# Nanobody variants against a KEOPS complex subunit

The target is a KEOPS complex subunit from Methanothermobacter.

Target sequence: MNPELQPQNRQKKMMISITIKAEYESREEAEIMKRALEPDNASFVESEIQGSEVRFTTEADSIGTALNTADDLIFSEMVVEKMMKPCDTD

Starting nanobody, numbered sequentially along the chain: EVQLVESGGGLVQPGGSLRLSCAASGFIFSRATLAWYRQAPGKGRELVAGIRRSGTTLYADSVKGRFTISRDNAKNTLYLQMNSLRPEDTAVYYCAAYALDLDTGIVTRHWGQGTLVTVSS

Predicted structure:
Amino acid sequence: MNPELQPQNRQKKMMISITIKAEYESREEAEIMKRALEPDNASFVESEIQGSEVRFTTEADSIGTALNTADDLIFSEMVVEKMMKPCDTD
Amino acid sequence: EVQLVESGGGLVQPGGSLRLSCAASGFIFSRATLAWYRQAPGKGRELVAGIRRSGTTLYADSVKGRFTISRDNAKNTLYLQMNSLRPEDTAVYYCAAYALDLDTGIVTRHWGQGTLVTVSS
């Protein structure tokens, strides 16, 4: 939360939150994905692991900005998936 | 409720072409990042192509130059044009959408049922 309580800052701190939930086959895959996406300047993005799921949360002062950040994260996740090419499952 | 329905799969000879379609409903299509994935027998599901809200695309190296992803926001439809098909392109192809639930602010990846593409002489 923003504890610096200036009246103008409080009036301008209407935040929109978007959470992306990405499920993987294992916790190990989730940890790999989370680490691969950490260099994306996480000051706007928090991530956490719950089981084999990674949750990426972003906040912004408009829906348009929040959607753009979410879109960038999804695209980065696709790039990592592209690089992690599937192996034979048996 | 998010629904994704693929069509256009079938049997084709090597070097042939197919166009896949994915009809979408139950979410704001124009706000979604979309993708095609495929799963070949005995393999994991892999990304084939993705497309942003803005129309920016990415492709797996194995399909670059042969496949084209596109979207028609007016028709809520995602496409995959597949040219110069090879036997290794044989797979079930899945439409995927990263759909925002406006009530919760949560984006999850949703999958269609898949359409089979077989490339064989």

All structures and binding effects here are computational predictions, not experimental measurements.

## 1. Y98N/V107K

The starting nanobody is our first parent, and both changes fall in its CDR3. Tyr98 rests against the target's helical Ile74 and Met78 and hydrogen-bonds to Glu77. Val107 touches target Ile20 and pairs its backbone with strand residues Thr19 and Lys21.

The variant is predicted to bind far less strongly than the parent. It cannot be placed reliably on the target, so its contacts are unknown. Losing an aromatic ring and bringing a charge near a nonpolar surface could both be costly. We keep the parent.

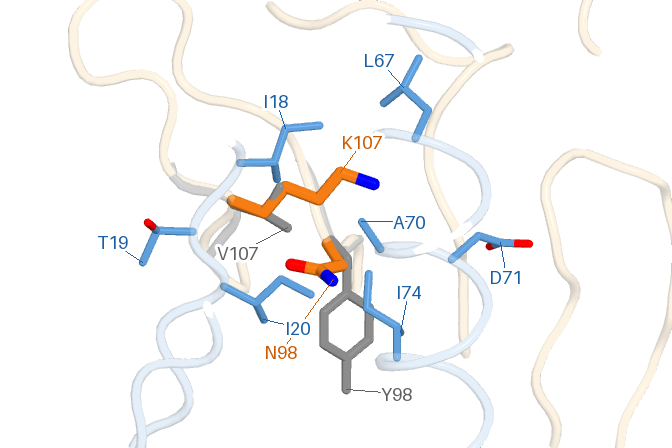
Y98N/V107K laid onto the parent's pose near target Ile18, Ile20 and Ile74, with old side chains gray, new ones orange and target residues blue. Only one of the repeated predictions is pictured each time, with dashes for its possible hydrogen bonds; the text counts only contacts that most of the models share.

## 2. G105Y/I106N

In CDR3, Gly105 makes a backbone hydrogen bond with target Thr19, and Ile106 leans on target Lys21.

Placed in the parent, G105Y/I106N leaves predicted binding about where it was. Tyr105 keeps the backbone bond and reaches target Ile16, Ile18 and Ile63. However, Asn106 only grazes the strand, and binder Leu100 loses Ile18. Gains and losses may cancel, and the pair is set aside.

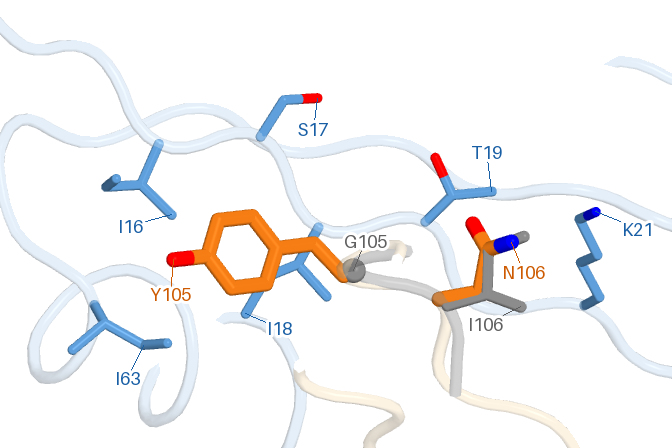
G105Y/I106N beside target Ile16, Ile18, Thr19, Lys21 and Ile63.

## 3. V107G/T108S

Binder Val107 and Thr108 lie along the target strand, their side chains meeting Ile20 and Lys21, respectively.

Carrying V107G/T108S, the binder is essentially unchanged in computed binding. Both side-chain contacts fade, but Gly107 retains the backbone bonds to target Thr19 and Lys21. This suggests that backbone pairing does much of the work here. The parent stays.

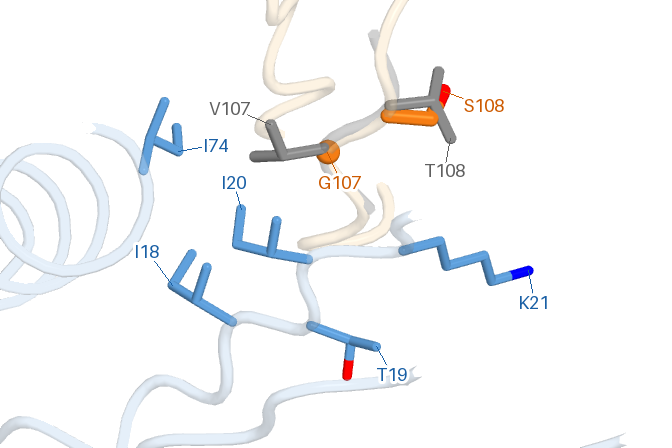
V107G/T108S with target Thr19, Ile20 and Lys21.

## 4. L58V/R109M

Leu58 in CDR2 touches target Phe75 and Met78. Arg109 in CDR3 forms salt bridges with target Glu77 and Glu81.

L58V/R109M appears detrimental to predicted binding and is dropped. The shorter Val58 reaches only Phe75, Met109 finds no stable partner, and binder Tyr98 loses its bond to Glu77. The missing salt bridges are a likely cause, although this variant cannot separate the two changes.

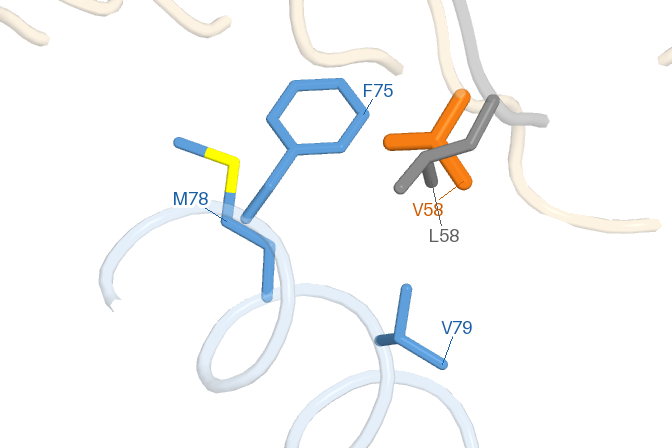
L58V beside target Phe75, Met78 and Val79.

## 5. G105H

Binder Gly105, lacking a side chain, holds target Thr19 through its backbone.

After G105H, the modelled affinity is about the same. His105 keeps that bond and adds one to the backbone of target Ser17, while binder Leu100 loses target Ile18. A new hydrogen bond may yield little when it replaces bonds to water. The change is not kept.

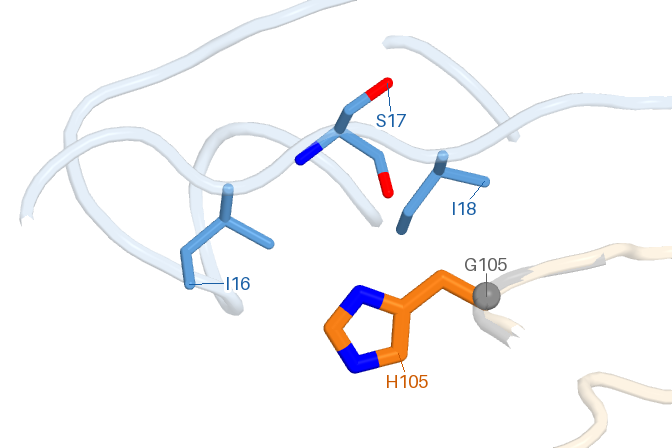
G105H beside target Ile16, Ser17 and Ile18.

## 6. T57R

Thr57 in CDR2 only brushes target Phe75.

The T57R variant is expected to bind about as strongly as the parent, which we retain. Arg57 is just as peripheral, although binder Leu58 gains contact with target Lys82. The added charge apparently finds no partner.

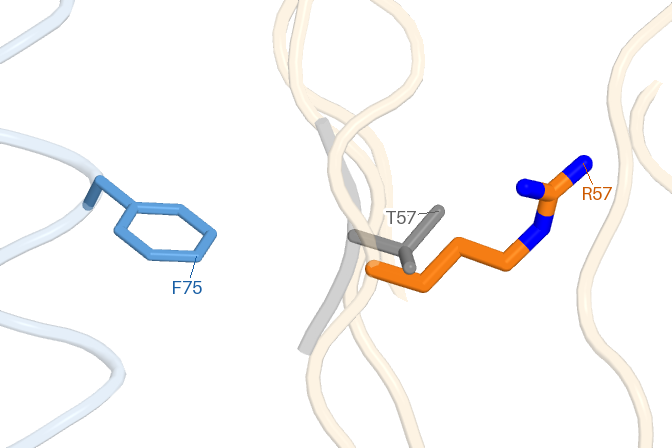
T57R near target Phe75.

## 7. R109M

This change alone replaces the CDR3 arginine that bridges target Glu77 and Glu81.

In the parent, R109M shifts predicted binding unfavorably and is discarded. Met109 makes only a glancing contact with target Lys21. Methionine is long and flexible but uncharged, so the loss probably reflects the missing salt bridges. This change could also account for the result of variant 4.

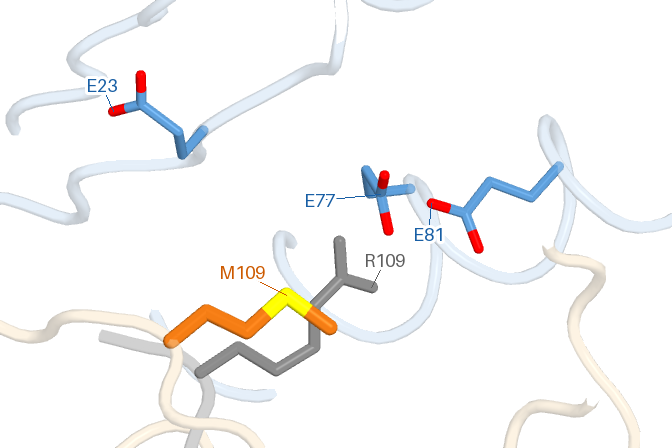
R109M with target Glu23, Glu77 and Glu81.

## 8. R52L

Arg52 in CDR2 lies against target Asp71 and Phe75 and forms a salt bridge with Asp72.

Carrying R52L, the binder is severely impaired in predicted binding. It settles into a different pose, with Leu52 only skimming target Ala36, Ser76 and Met83. Arginine probably helps orient the nanobody on this acidic stretch of helix, which leucine cannot do. Arg52 stays.

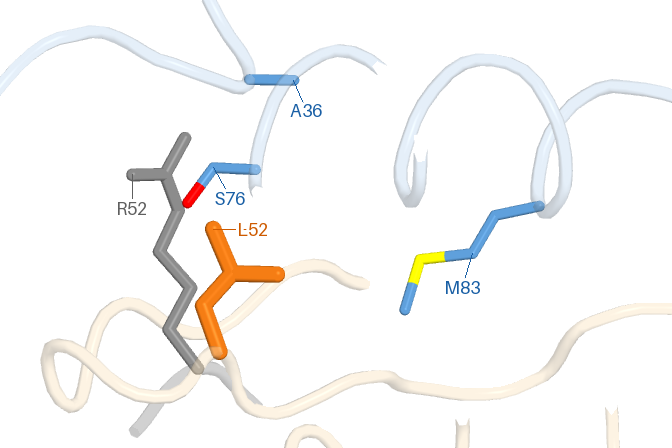
R52L, with the parent laid onto the variant's pose, near target Ala36, Ser76 and Met83.

## 9. T33P

Thr33 in CDR1 hydrogen-bonds to target Asp71 and touches Ile74 and Met78.

T33P appears beneficial to modelled binding, and this variant becomes the parent. Pro33 keeps only the Ile74 contact, while binder Leu47 and Leu58 now reach target Lys82. Those gains also arose in variant 3 without benefit, so contacts do not readily explain the result. Proline may steady the loop by restricting its backbone.

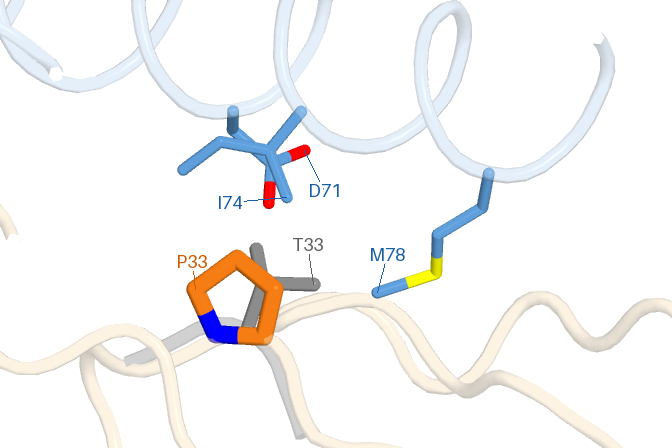
T33P beside target Asp71, Ile74 and Met78.

## 10. R53L/R109P

Arg53 in CDR2 hydrogen-bonds to target Asn68 and the Leu67 backbone, and touches Asp71. Binder Arg109 pairs with target Glu77 and Glu81.

After R53L/R109P, the predicted affinity is far lower, and neither change is kept. Leu53 holds only Asp71, and Pro109 forms no salt bridge. Given variant 7, losing Arg109 probably contributes. The lost CDR2 bonds, or strain from proline in CDR3, may add to the cost.

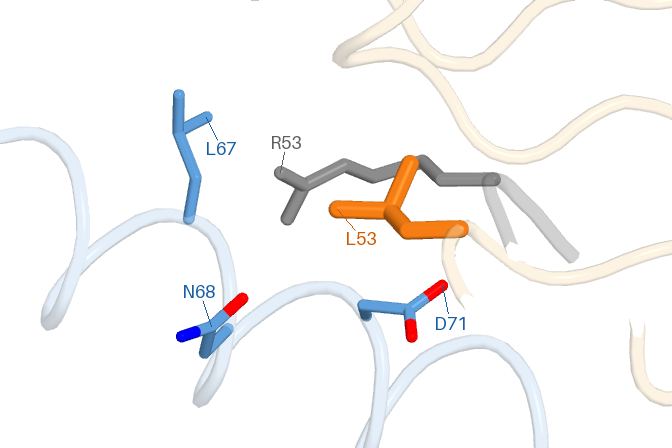
R53L with target Leu67, Asn68 and Asp71.

## 11. P33H/Y98M

Binder Pro33 and Tyr98 both meet target Ile74, and the tyrosine also engages Glu77 and Met78.

The variant is computed to bind far less strongly than the parent, which stands. No dependable pose emerges to show new contacts. Histidine may crowd the helix, and methionine may poorly replace a broad ring, but we cannot divide the blame.

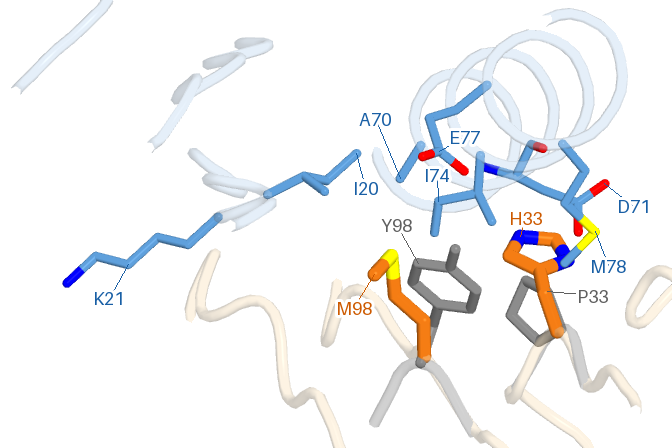
P33H/Y98M laid onto the parent's pose near target Asp71, Ile74, Glu77 and Met78.

## 12. L34M

Leu34 in CDR1 has only marginal contact with target Met78.

Introduced into the parent, L34M leaves predicted binding roughly where it was and is not adopted. Met34 is equally remote, probably because this side chain faces the nanobody's own core.

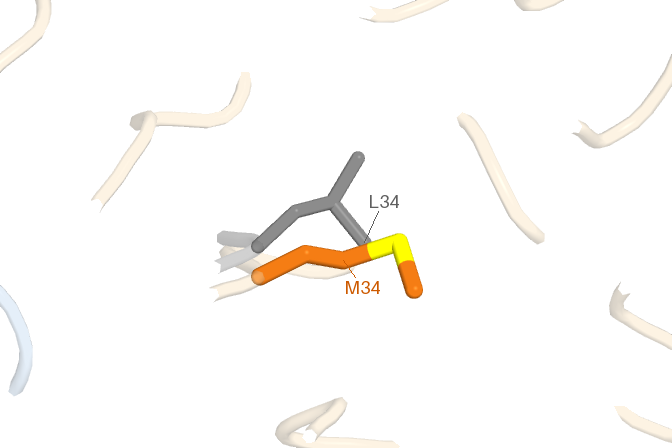
L34M, with no target residue close enough to be drawn.

## 13. R31I/T108D

In this parent, Arg31 in CDR1 just grazes target Leu67, and Thr108 in CDR3 scarcely reaches target Lys21.

With R31I/T108D, the binder is about unchanged in expected binding. Ile31 settles against Leu67 and Asp108 forms a salt bridge with Lys21, while framework Glu46 loses target Pro86. Both new pairings are chemically sensible, but may be too exposed to add much. We keep the parent.

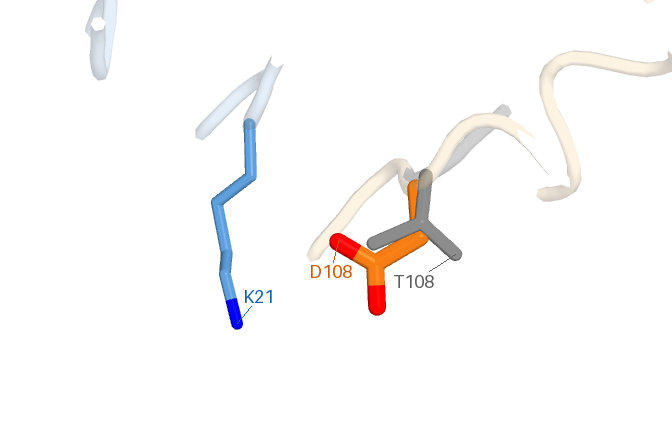
T108D beside target Lys21.

## 14. L34I

Binder Leu34, at the edge of contact with target Met78, now becomes its β-branched isomer.

L34I appears inconsequential for predicted binding and is left out. Ile34 hardly reaches Met78, and binder Arg53 no longer rests on target Asp71. As with methionine, a conservative swap seems tolerated here.

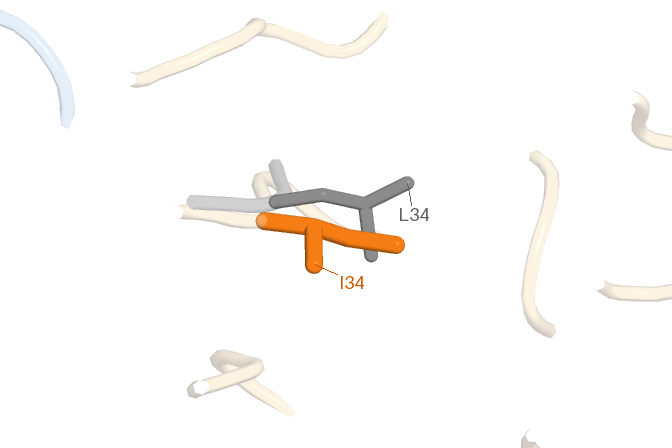
L34I, with no target residue near enough to show.

## 15. T56I/V107I

Thr56 in CDR2 lightly brushes target Phe75. Val107 in CDR3 touches target Ile20 and pairs with the backbone of Thr19 and Lys21.

After T56I/V107I, the computed affinity is higher, and both changes join T33P in the parent. Ile56 lies against Phe75, while Ile107 keeps the earlier contacts and adds target Ile18 and Ile74. Polar contacts also shift: target Asp71, for example, trades a salt bridge with binder Arg52 for one with Arg31. Fuller nonpolar contact is the likely benefit, though neither change can be credited alone.

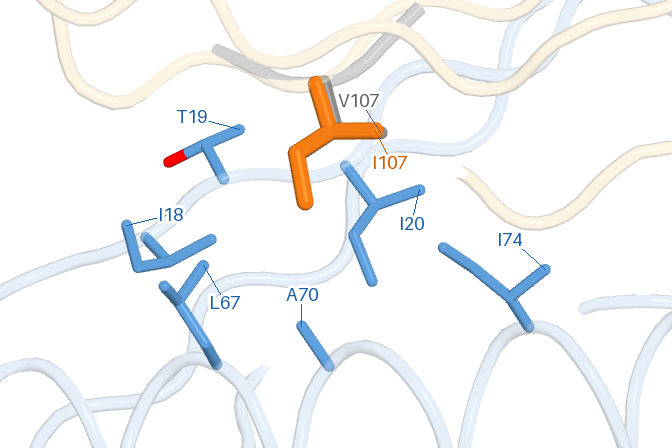
V107I among target Ile18, Ile20, Leu67, Ala70 and Ile74.

## 16. Y98W/G105I

Binder Tyr98 touches target Ile74 and Met78 and hydrogen-bonds to Glu77. Binder Gly105 offers only its backbone bond to target Thr19.

The variant is predicted to bind more strongly than the parent and replaces it. Trp98 gives up Glu77 and Met78 but spans target Ile20, Ala22 and Ile74, the last of which binder Ile107 releases. Ile105 retains the backbone bond and covers target Ile18. Together, the changes probably bury more of the nonpolar surface where strand meets helix.

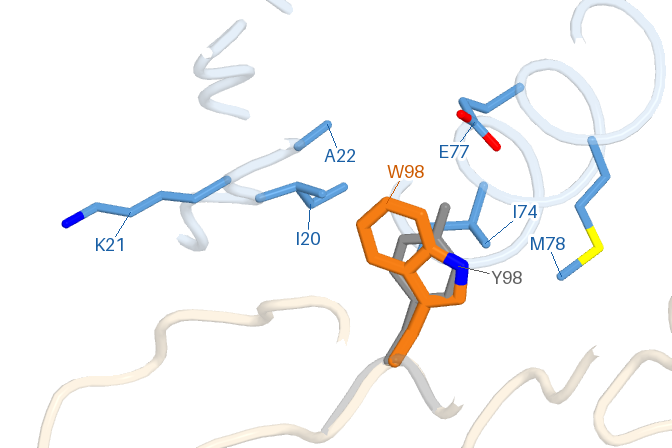
Y98W with target Ile20, Ala22, Ile74, Glu77 and Met78.

## 17. I106H/R109K

In CDR3, Ile106 leans on target Lys21. Arg109 bridges target Glu77 and Glu81 and, in this parent, also bonds to the Glu23 backbone.

Placed in the parent, I106H/R109K shifts predicted binding unfavorably and is rejected. His106 gains contact with target Thr19 and a hydrogen bond to Lys21, but Lys109 keeps only Glu81. Charge alone may not replace arginine's branched guanidinium group, which can engage several partners at once. A cost from His106 is also possible.

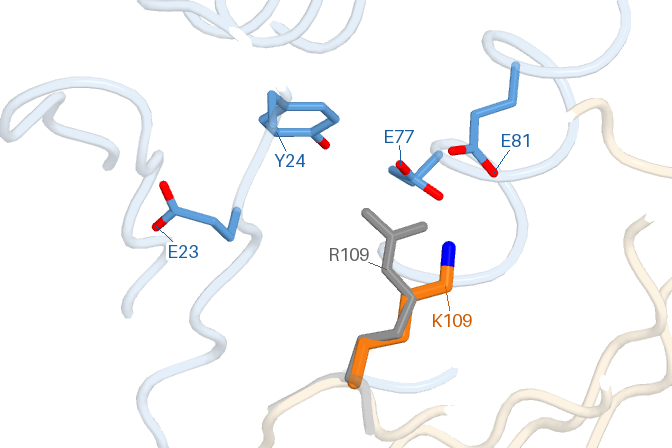
R109K beside target Glu23, Glu77 and Glu81.

## What the predictions favor

The best design is variant 16, which carries T33P/T56I/Y98W/G105I/V107I and is predicted to bind far better than the start, with a confidently modelled interface.

Its sequence: EVQLVESGGGLVQPGGSLRLSCAASGFIFSRAPLAWYRQAPGKGRELVAGIRRSGITLYADSVKGRFTISRDNAKNTLYLQMNSLRPEDTAVYYCAAWALDLDTIIITRHWGQGTLVTVSS

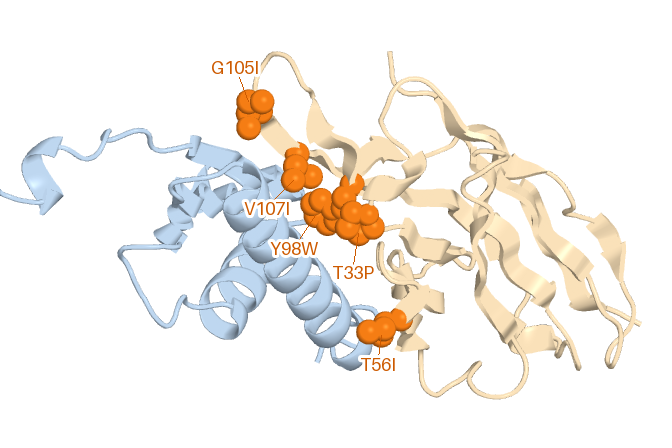
The whole final complex, with the target pale blue, the binder pale orange and side chains that differ from the start as orange spheres.

The predictions favor a CDR3 that pairs its backbone with target Thr19 and Lys21 and covers the neighboring nonpolar surface with Trp98, Ile105 and Ile107. On the helix, they favor Pro33 against target Ile74, and aliphatic Ile56 and Leu58 around target Phe75. Only the benefit of Pro33 is isolated; the other retained changes are supported as pairs.

Two binder arginines appear to anchor this surface: Arg52 at target Asp72, and Arg109 at target Glu77 and Glu81. Framework Tyr37, Leu47 and Asp61 add contacts around target Glu81 and Lys82, but their importance is untested.

The predictions argue against replacing either arginine, and advise caution with a smaller, nonaromatic residue at position 98 or a charge at 107. The changes tried at binder positions 31, 34, 57 and 108 offer little. This target seems best served by extending nonpolar contact while preserving the backbone pairing and both arginine anchors.